Biochemist: The target is an ACT domain-containing protein from Streptomyces, and the binder is a 66-residue minibinder.

Target sequence: MTPAPLPAARLTVTLRDTREGLGRVVSTLRSVPVRELTYKVAADARAVAEIVLAPADAPRARHRLNRMVDVLAVTESAAPTP

Starting binder: FNYVYRRARDATPSTVLAAAVREVEKLPPSYFERLHFVPFPEGDAIGATVYRGDELIGVVKLRPED

In silico complex, binder last:
Amino acid sequence: MTPAPLPAARLTVTLRDTREGLGRVVSTLRSVPVRELTYKVAADARAVAEIVLAPADAPRARHRLNRMVDVLAVTESAAPTP
Amino acid sequence: FNYVYRRARDATPSTVLAAAVREVEKLPPSYFERLHFVPFPEGDAIGATVYRGDELIGVVKLRPED
């Protein structure tokens, strides 16, 4: 029942660069109000960033992230509280 | 790291996240396994709580300038 009072979008970003990628993601999203950011190191010198933000901000955030050189994939889902 | 307090012209979720990432970048690379950043408002300031896994490793707060 405990509803999340705000609608949210979650973007999952797969990155090639594990260290500098975090700083670049934050830089890329400077003007976007990010609600939550998770960064996980994965295998094969890759990392996964998860970004929670308002649904209205998701299209522009995704476009900016897709323009990054080190970004391999950006996927979007909903429901920030599993 | 621990608590970091700064004054900033723009105390926004984006700027506090940038400050928090900058503090994390000072840590040894072995700490970059599973990081979680949560911006939160606090009065006239904004902070970001930083976790490694489930462990709180620090908080960054930005206060707006006059």

Where is the site?

Structural biologist: It spans the target's strand from R35 to V41, a helix carrying L22 and V26, and the loop between them. Nothing here is measured; structures and binding effects alike are computational predictions. Residues belong to the binder unless we call them the target's.

Biochemist: P39, in the binder's second strand, rests against target R35. How does P39I compare with the starting design in affinity?

Structural biologist: It is predicted to outperform it, and becomes the working design. I39 still leans on target R35 and adds a backbone hydrogen bond with it, while L17 meets target L37 and V38 meets target E36. Proline has no backbone NH to donate, so replacing it probably lets the strands pair further.

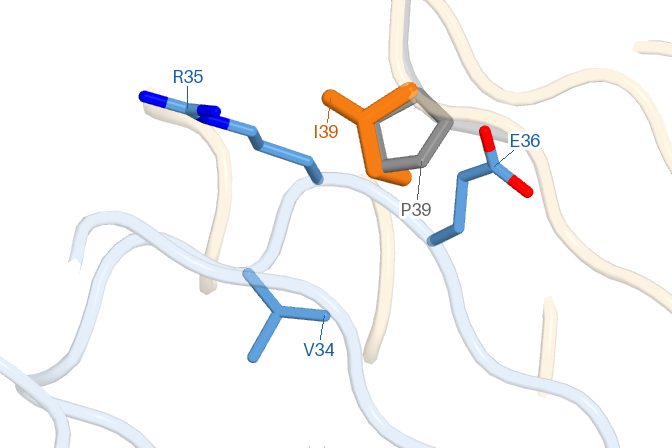
P39I beside target V34, R35 and E36, with the old side chain gray, the new one orange and target residues blue. Only one of the repeated predictions is pictured each time, with dashes for its possible hydrogen bonds; the discussion ignores those that don't recur across predictions.

Biochemist: A18, in the first helix, grazes target V26, and E33, in the second, shares a backbone hydrogen bond with target V41. Do A18E and E33A strengthen the binder's hold?

Structural biologist: No, predicted binding stays roughly where it was, so neither is kept. E18 sits against target V26 and forms a salt bridge with target R30, S14 gains a hydrogen bond to the backbone of target S31, and A33 preserves the backbone bond. An exposed salt bridge may barely repay the cost of displacing water, or the changes may offset each other.

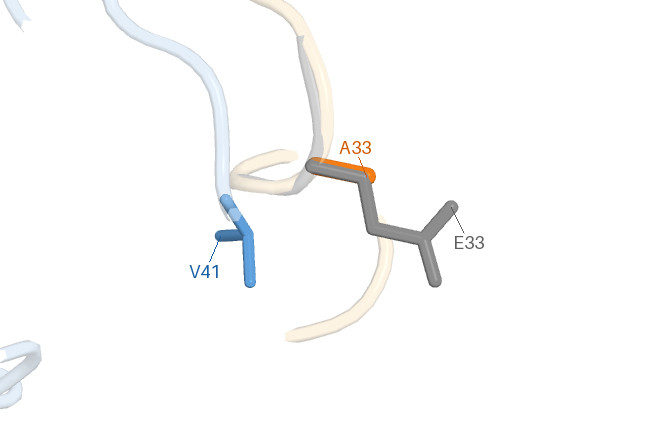
E33A beside target V41.

Biochemist: A11 lies in a loop, without lasting target contact. What happens to affinity with A11P?

Structural biologist: Computed affinity holds steady, and the working design stands. P11 makes no lasting contact either, so stiffening this loop seems to offer little.

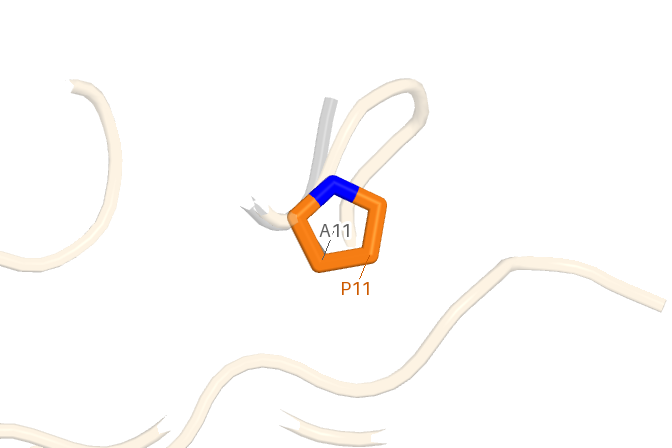
A11P, with no target residue near enough to draw.

Biochemist: P13, in the first helix, touches target P33. F37, in the second strand, nestles against target L22 and L37 and pairs backbones with the latter. Are P13I and F37S likely to make the binder stickier?

Structural biologist: No, it is predicted to be far less sticky, and both are dropped. The binder cannot be placed reliably, so its new contacts are unknown. Serine probably leaves a hydrophobic patch uncovered, though P13I could contribute.

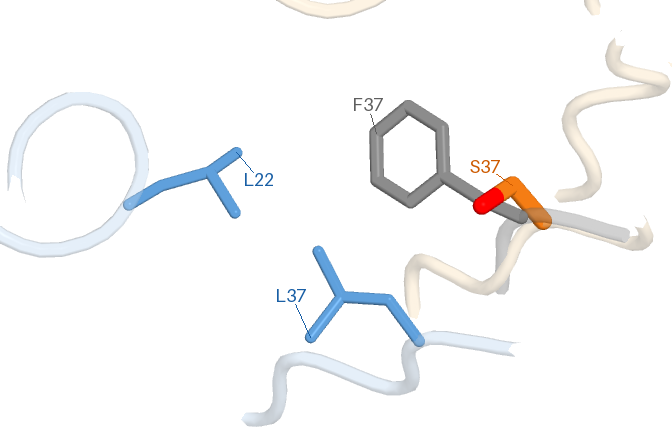
F37S laid onto the earlier design's pose, with target L22 and L37.

Biochemist: Next to F37 and its hydrophobic contacts, H36 hydrogen-bonds to target E36. How do you rate H36A with F37R?

Structural biologist: Very harmful, by prediction, so neither stays. No dependable bound arrangement emerges. Arginine would put a charge against the target's leucines, and alanine cannot make histidine's side-chain bond; either could hurt.

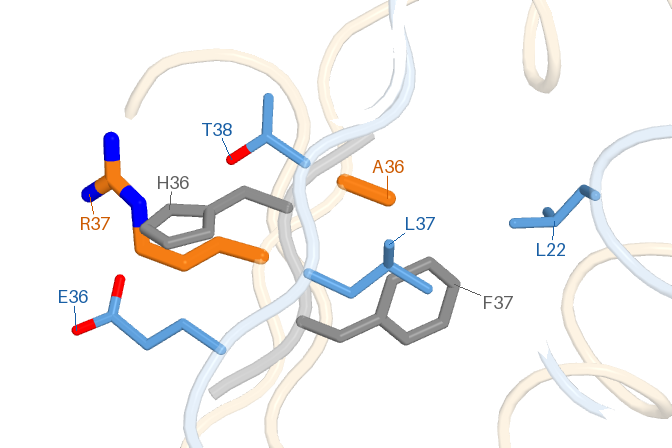
F37R and H36A laid onto the earlier design's pose, with target L22, E36, L37 and T38.

Biochemist: P29, in the second helix, contacts target R19, and I39 pairs with target R35. How does P29E with I39P compare with the working design?

Structural biologist: It falls short in predicted affinity and is set aside. E29 only brushes target R19. P39 still touches target R35 but loses the backbone bond, and the contacts of L17 with target L37 and V38 with target E36 disappear. This reverses the earlier gains, which points to proline, although P29E may share the blame.

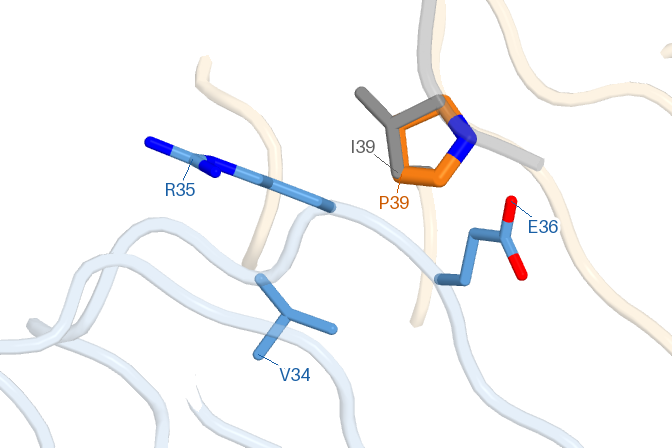
I39P beside target V34, R35 and E36.

Biochemist: F32, in the second helix, skims target R19, Y39 and V41, while F37 covers target L22 and L37. Do F32L and F37R strengthen binding?

Structural biologist: No, modelled binding gets much weaker, and both are discarded. Again there is no trustworthy placement. Loss of F37 is common to the designs that behave this way, making it the likely cause.

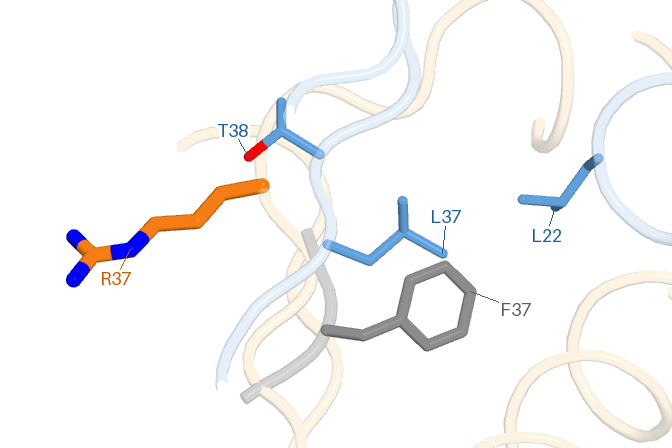
F37R laid onto the earlier design's pose, with target L22, L37 and T38.

Biochemist: What happens to affinity with F32L alone, given those light contacts of F32?

Structural biologist: Predicted affinity is about the same, so F32 stays. L32 just grazes target V41. That tolerance suggests F37R drives the preceding loss.

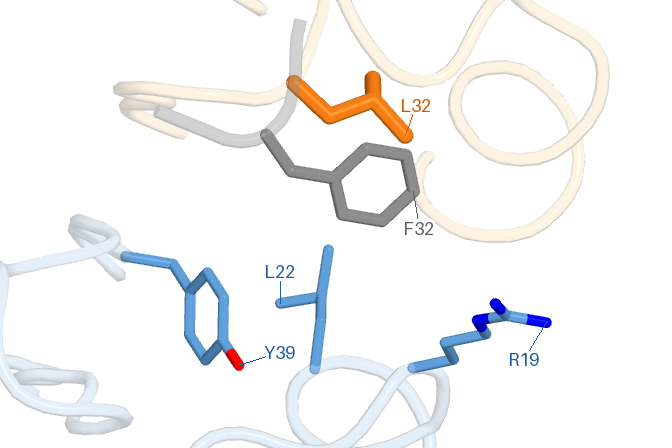
F32L beside target R19, L22 and Y39.

Biochemist: N2, in the first strand, has no persistent target contact, and R34, in the second, brushes target Y39 and K40. Are N2F and R34E likely to make the binder stickier?

Structural biologist: Yes, it is expected to be stickier, and both enter the working design. F2 also lacks a steady partner, E34 settles against target K40, and H36 gains a hydrogen bond to target T38. Removing a positive charge beside lysine plausibly eases repulsion, but the effect of N2F is not separated out.

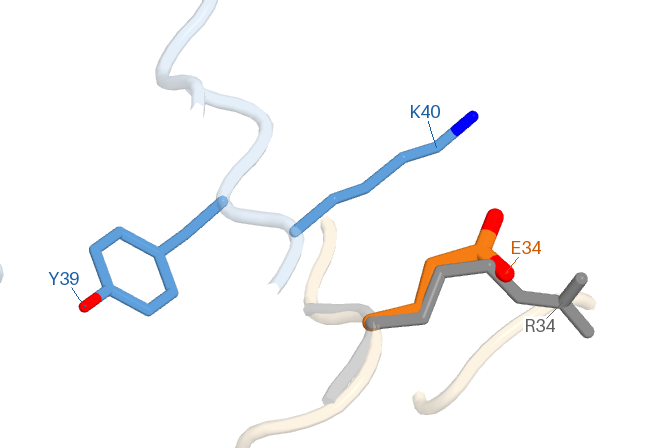
R34E beside target Y39 and K40.

Biochemist: E34 now lies against target K40, and its strand neighbor L35 pairs backbones with target Y39. How do you rate E34Q with L35D?

Structural biologist: Harmful, the prediction says, so neither is adopted. Q34 touches target T38 and K40, D35 keeps the backbone bond, and Y31 meets target V41. However, F32 loses contact with target L22, and the hydrogen bonds from E33 to target V41 and H36 to target T38 vanish. Aspartate is charged and generally suits strands poorly, so it may unsettle this stretch.

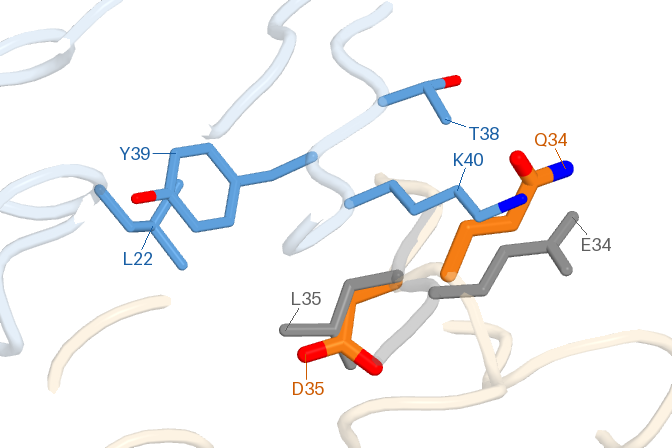
L35D and E34Q beside target L22, T38, Y39 and K40.

Biochemist: F1, at the binder's tip, has no stable target contact, while H36 touches and hydrogen-bonds to target T38. How does F1D with H36K compare with the working design?

Structural biologist: It comes out ahead in computed affinity, and both changes carry forward. K36 lies along target E36 and forms a salt bridge with it, while D1 finds no regular partner. The charge pairing is the likelier explanation, though an indirect effect of F1D remains possible.

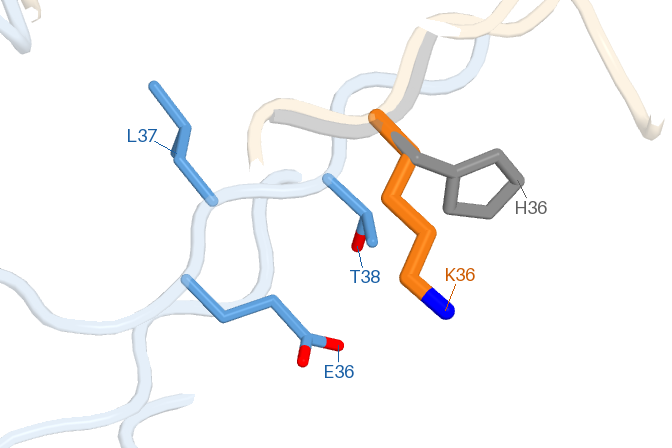
H36K beside target E36, L37 and T38.

Biochemist: E34 still rests on target K40. Does E34Q alone strengthen the hold?

Structural biologist: No, predicted binding hardly moves, and E34 remains. Q34 only skims target Y39 and K40, so a negative charge seems unnecessary here. This also points to L35D as the main trouble in the earlier pair.

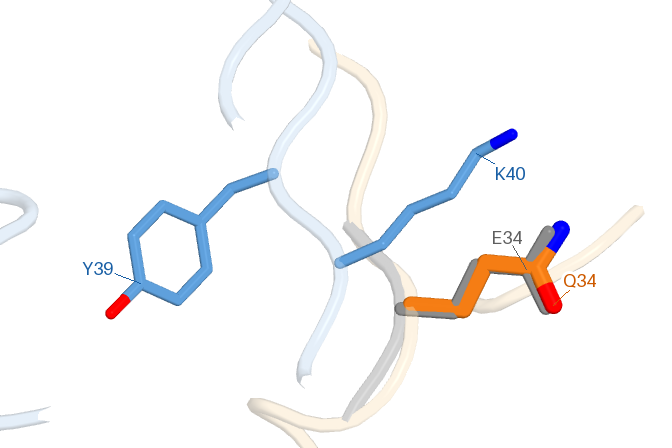
E34Q beside target Y39 and K40.

Biochemist: E33 has its backbone bond with target V41. What happens to affinity with E33K?

Structural biologist: Modelled affinity holds steady, and the change is not kept. K33 retains the bond, although F32 slips off target L22. Glutamate, alanine and lysine all support this bond, presumably because it uses only the main chain.

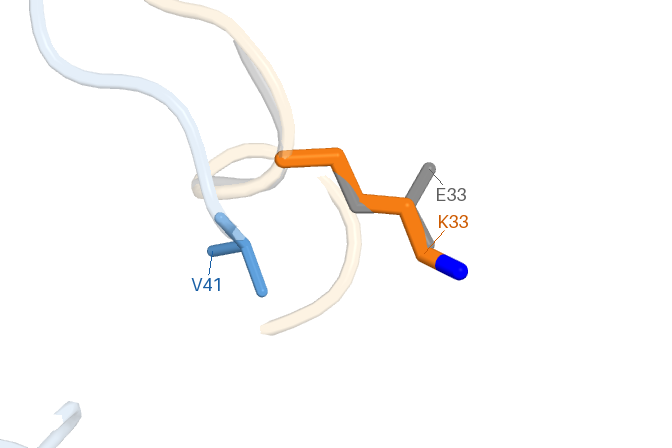
E33K beside target V41.

Biochemist: In the working design, F32 leans on target L22. Is F32E likely to make the binder stickier?

Structural biologist: No, binding is expected to be about unchanged, so F32 stays. E32 has no lasting target contact. As with leucine here, the aromatic ring appears dispensable.

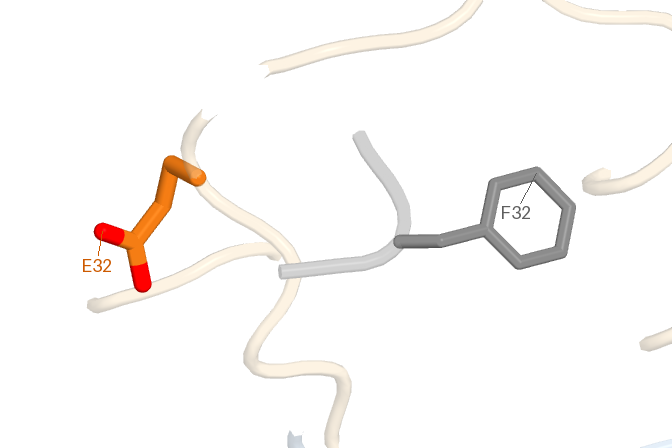
F32E, with the old binder laid onto the new pose and no target residue near enough to draw.

Biochemist: P13 sits against target P33. How do you rate P13E?

Structural biologist: Neutral, by prediction, leaving the working design as it is. E13 also touches target P33, while V21 loses contact with target V26. Touching the target's loop apparently does not require proline.

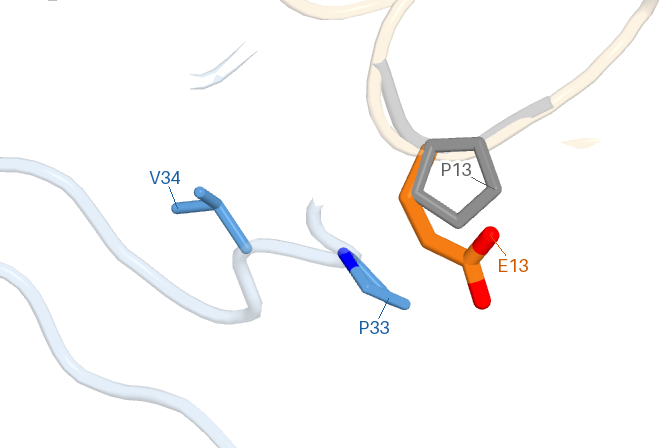
P13E beside target P33 and V34.

Biochemist: K36 forms its salt bridge with target E36, and I39 touches and pairs backbones with target R35. How does K36Y with I39Y compare with the working design?

Structural biologist: It falls far short in predicted affinity, and neither is kept. Y36 lies against target T38, with no salt bridge. Y39 touches target R35 without the backbone bond, so an available NH is evidently not enough. E25 gains a backbone hydrogen bond to target R19 and L35 meets target Y39, but P13, S14 and F32 lose their contacts with target P33, S31 and L22, respectively. Lost charge pairing and bulky rings may shift the binder, though the two changes cannot be disentangled.

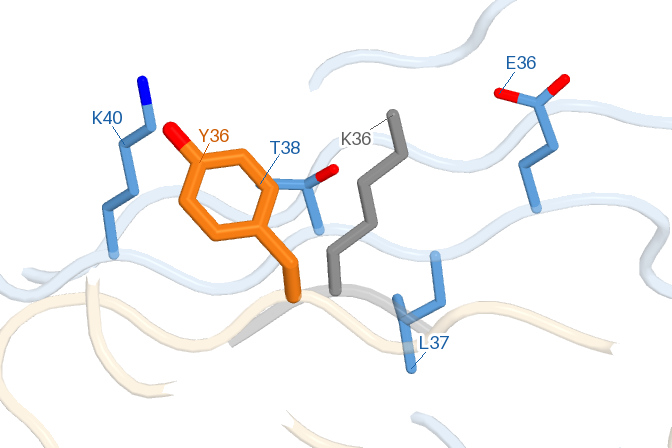
K36Y beside target E36, L37, T38 and K40.

Biochemist: Which design is best overall?

Structural biologist: The one carrying F1D, N2F, R34E, H36K and P39I. It is predicted to bind far better than the start, with a confidently modelled interface.

Final binder: DFYVYRRARDATPSTVLAAAVREVEKLPPSYFEELKFVIFPEGDAIGATVYRGDELIGVVKLRPED

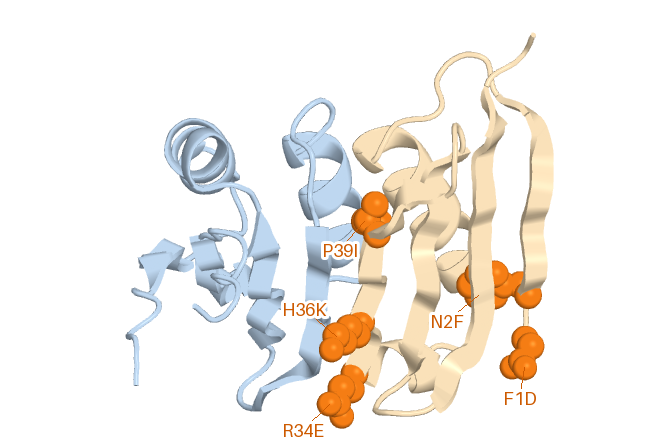
The final complex, with the target pale blue, the binder pale orange and side chains that differ from the start as orange spheres.

Biochemist: What does this target want from a binder?

Structural biologist: The predictions favor backbone pairing along its strand, joining binder positions 33, 35, 37 and 39 to target V41, Y39, L37 and R35. They favor phenylalanine at 37 against target L22 and L37, and isoleucine at 39. Lysine at 36 facing target E36, and glutamate or glutamine at 34 beside target K40, also look suitable, although those gains come from paired changes.

In the modelled complex, the first helix adds hydrophobic L17 and V21 over target L22, V26, V34 and L37, and S14 hydrogen-bonds to the backbone of target S31 and V32, but no change tests those positions. Positions 11, 13, 32 and 33 tolerate the single changes tried.

The predictions argue most strongly against serine or arginine at 37 and tyrosines at 36 and 39 together. They also disfavor proline at 39 and, probably, aspartate in place of leucine at 35.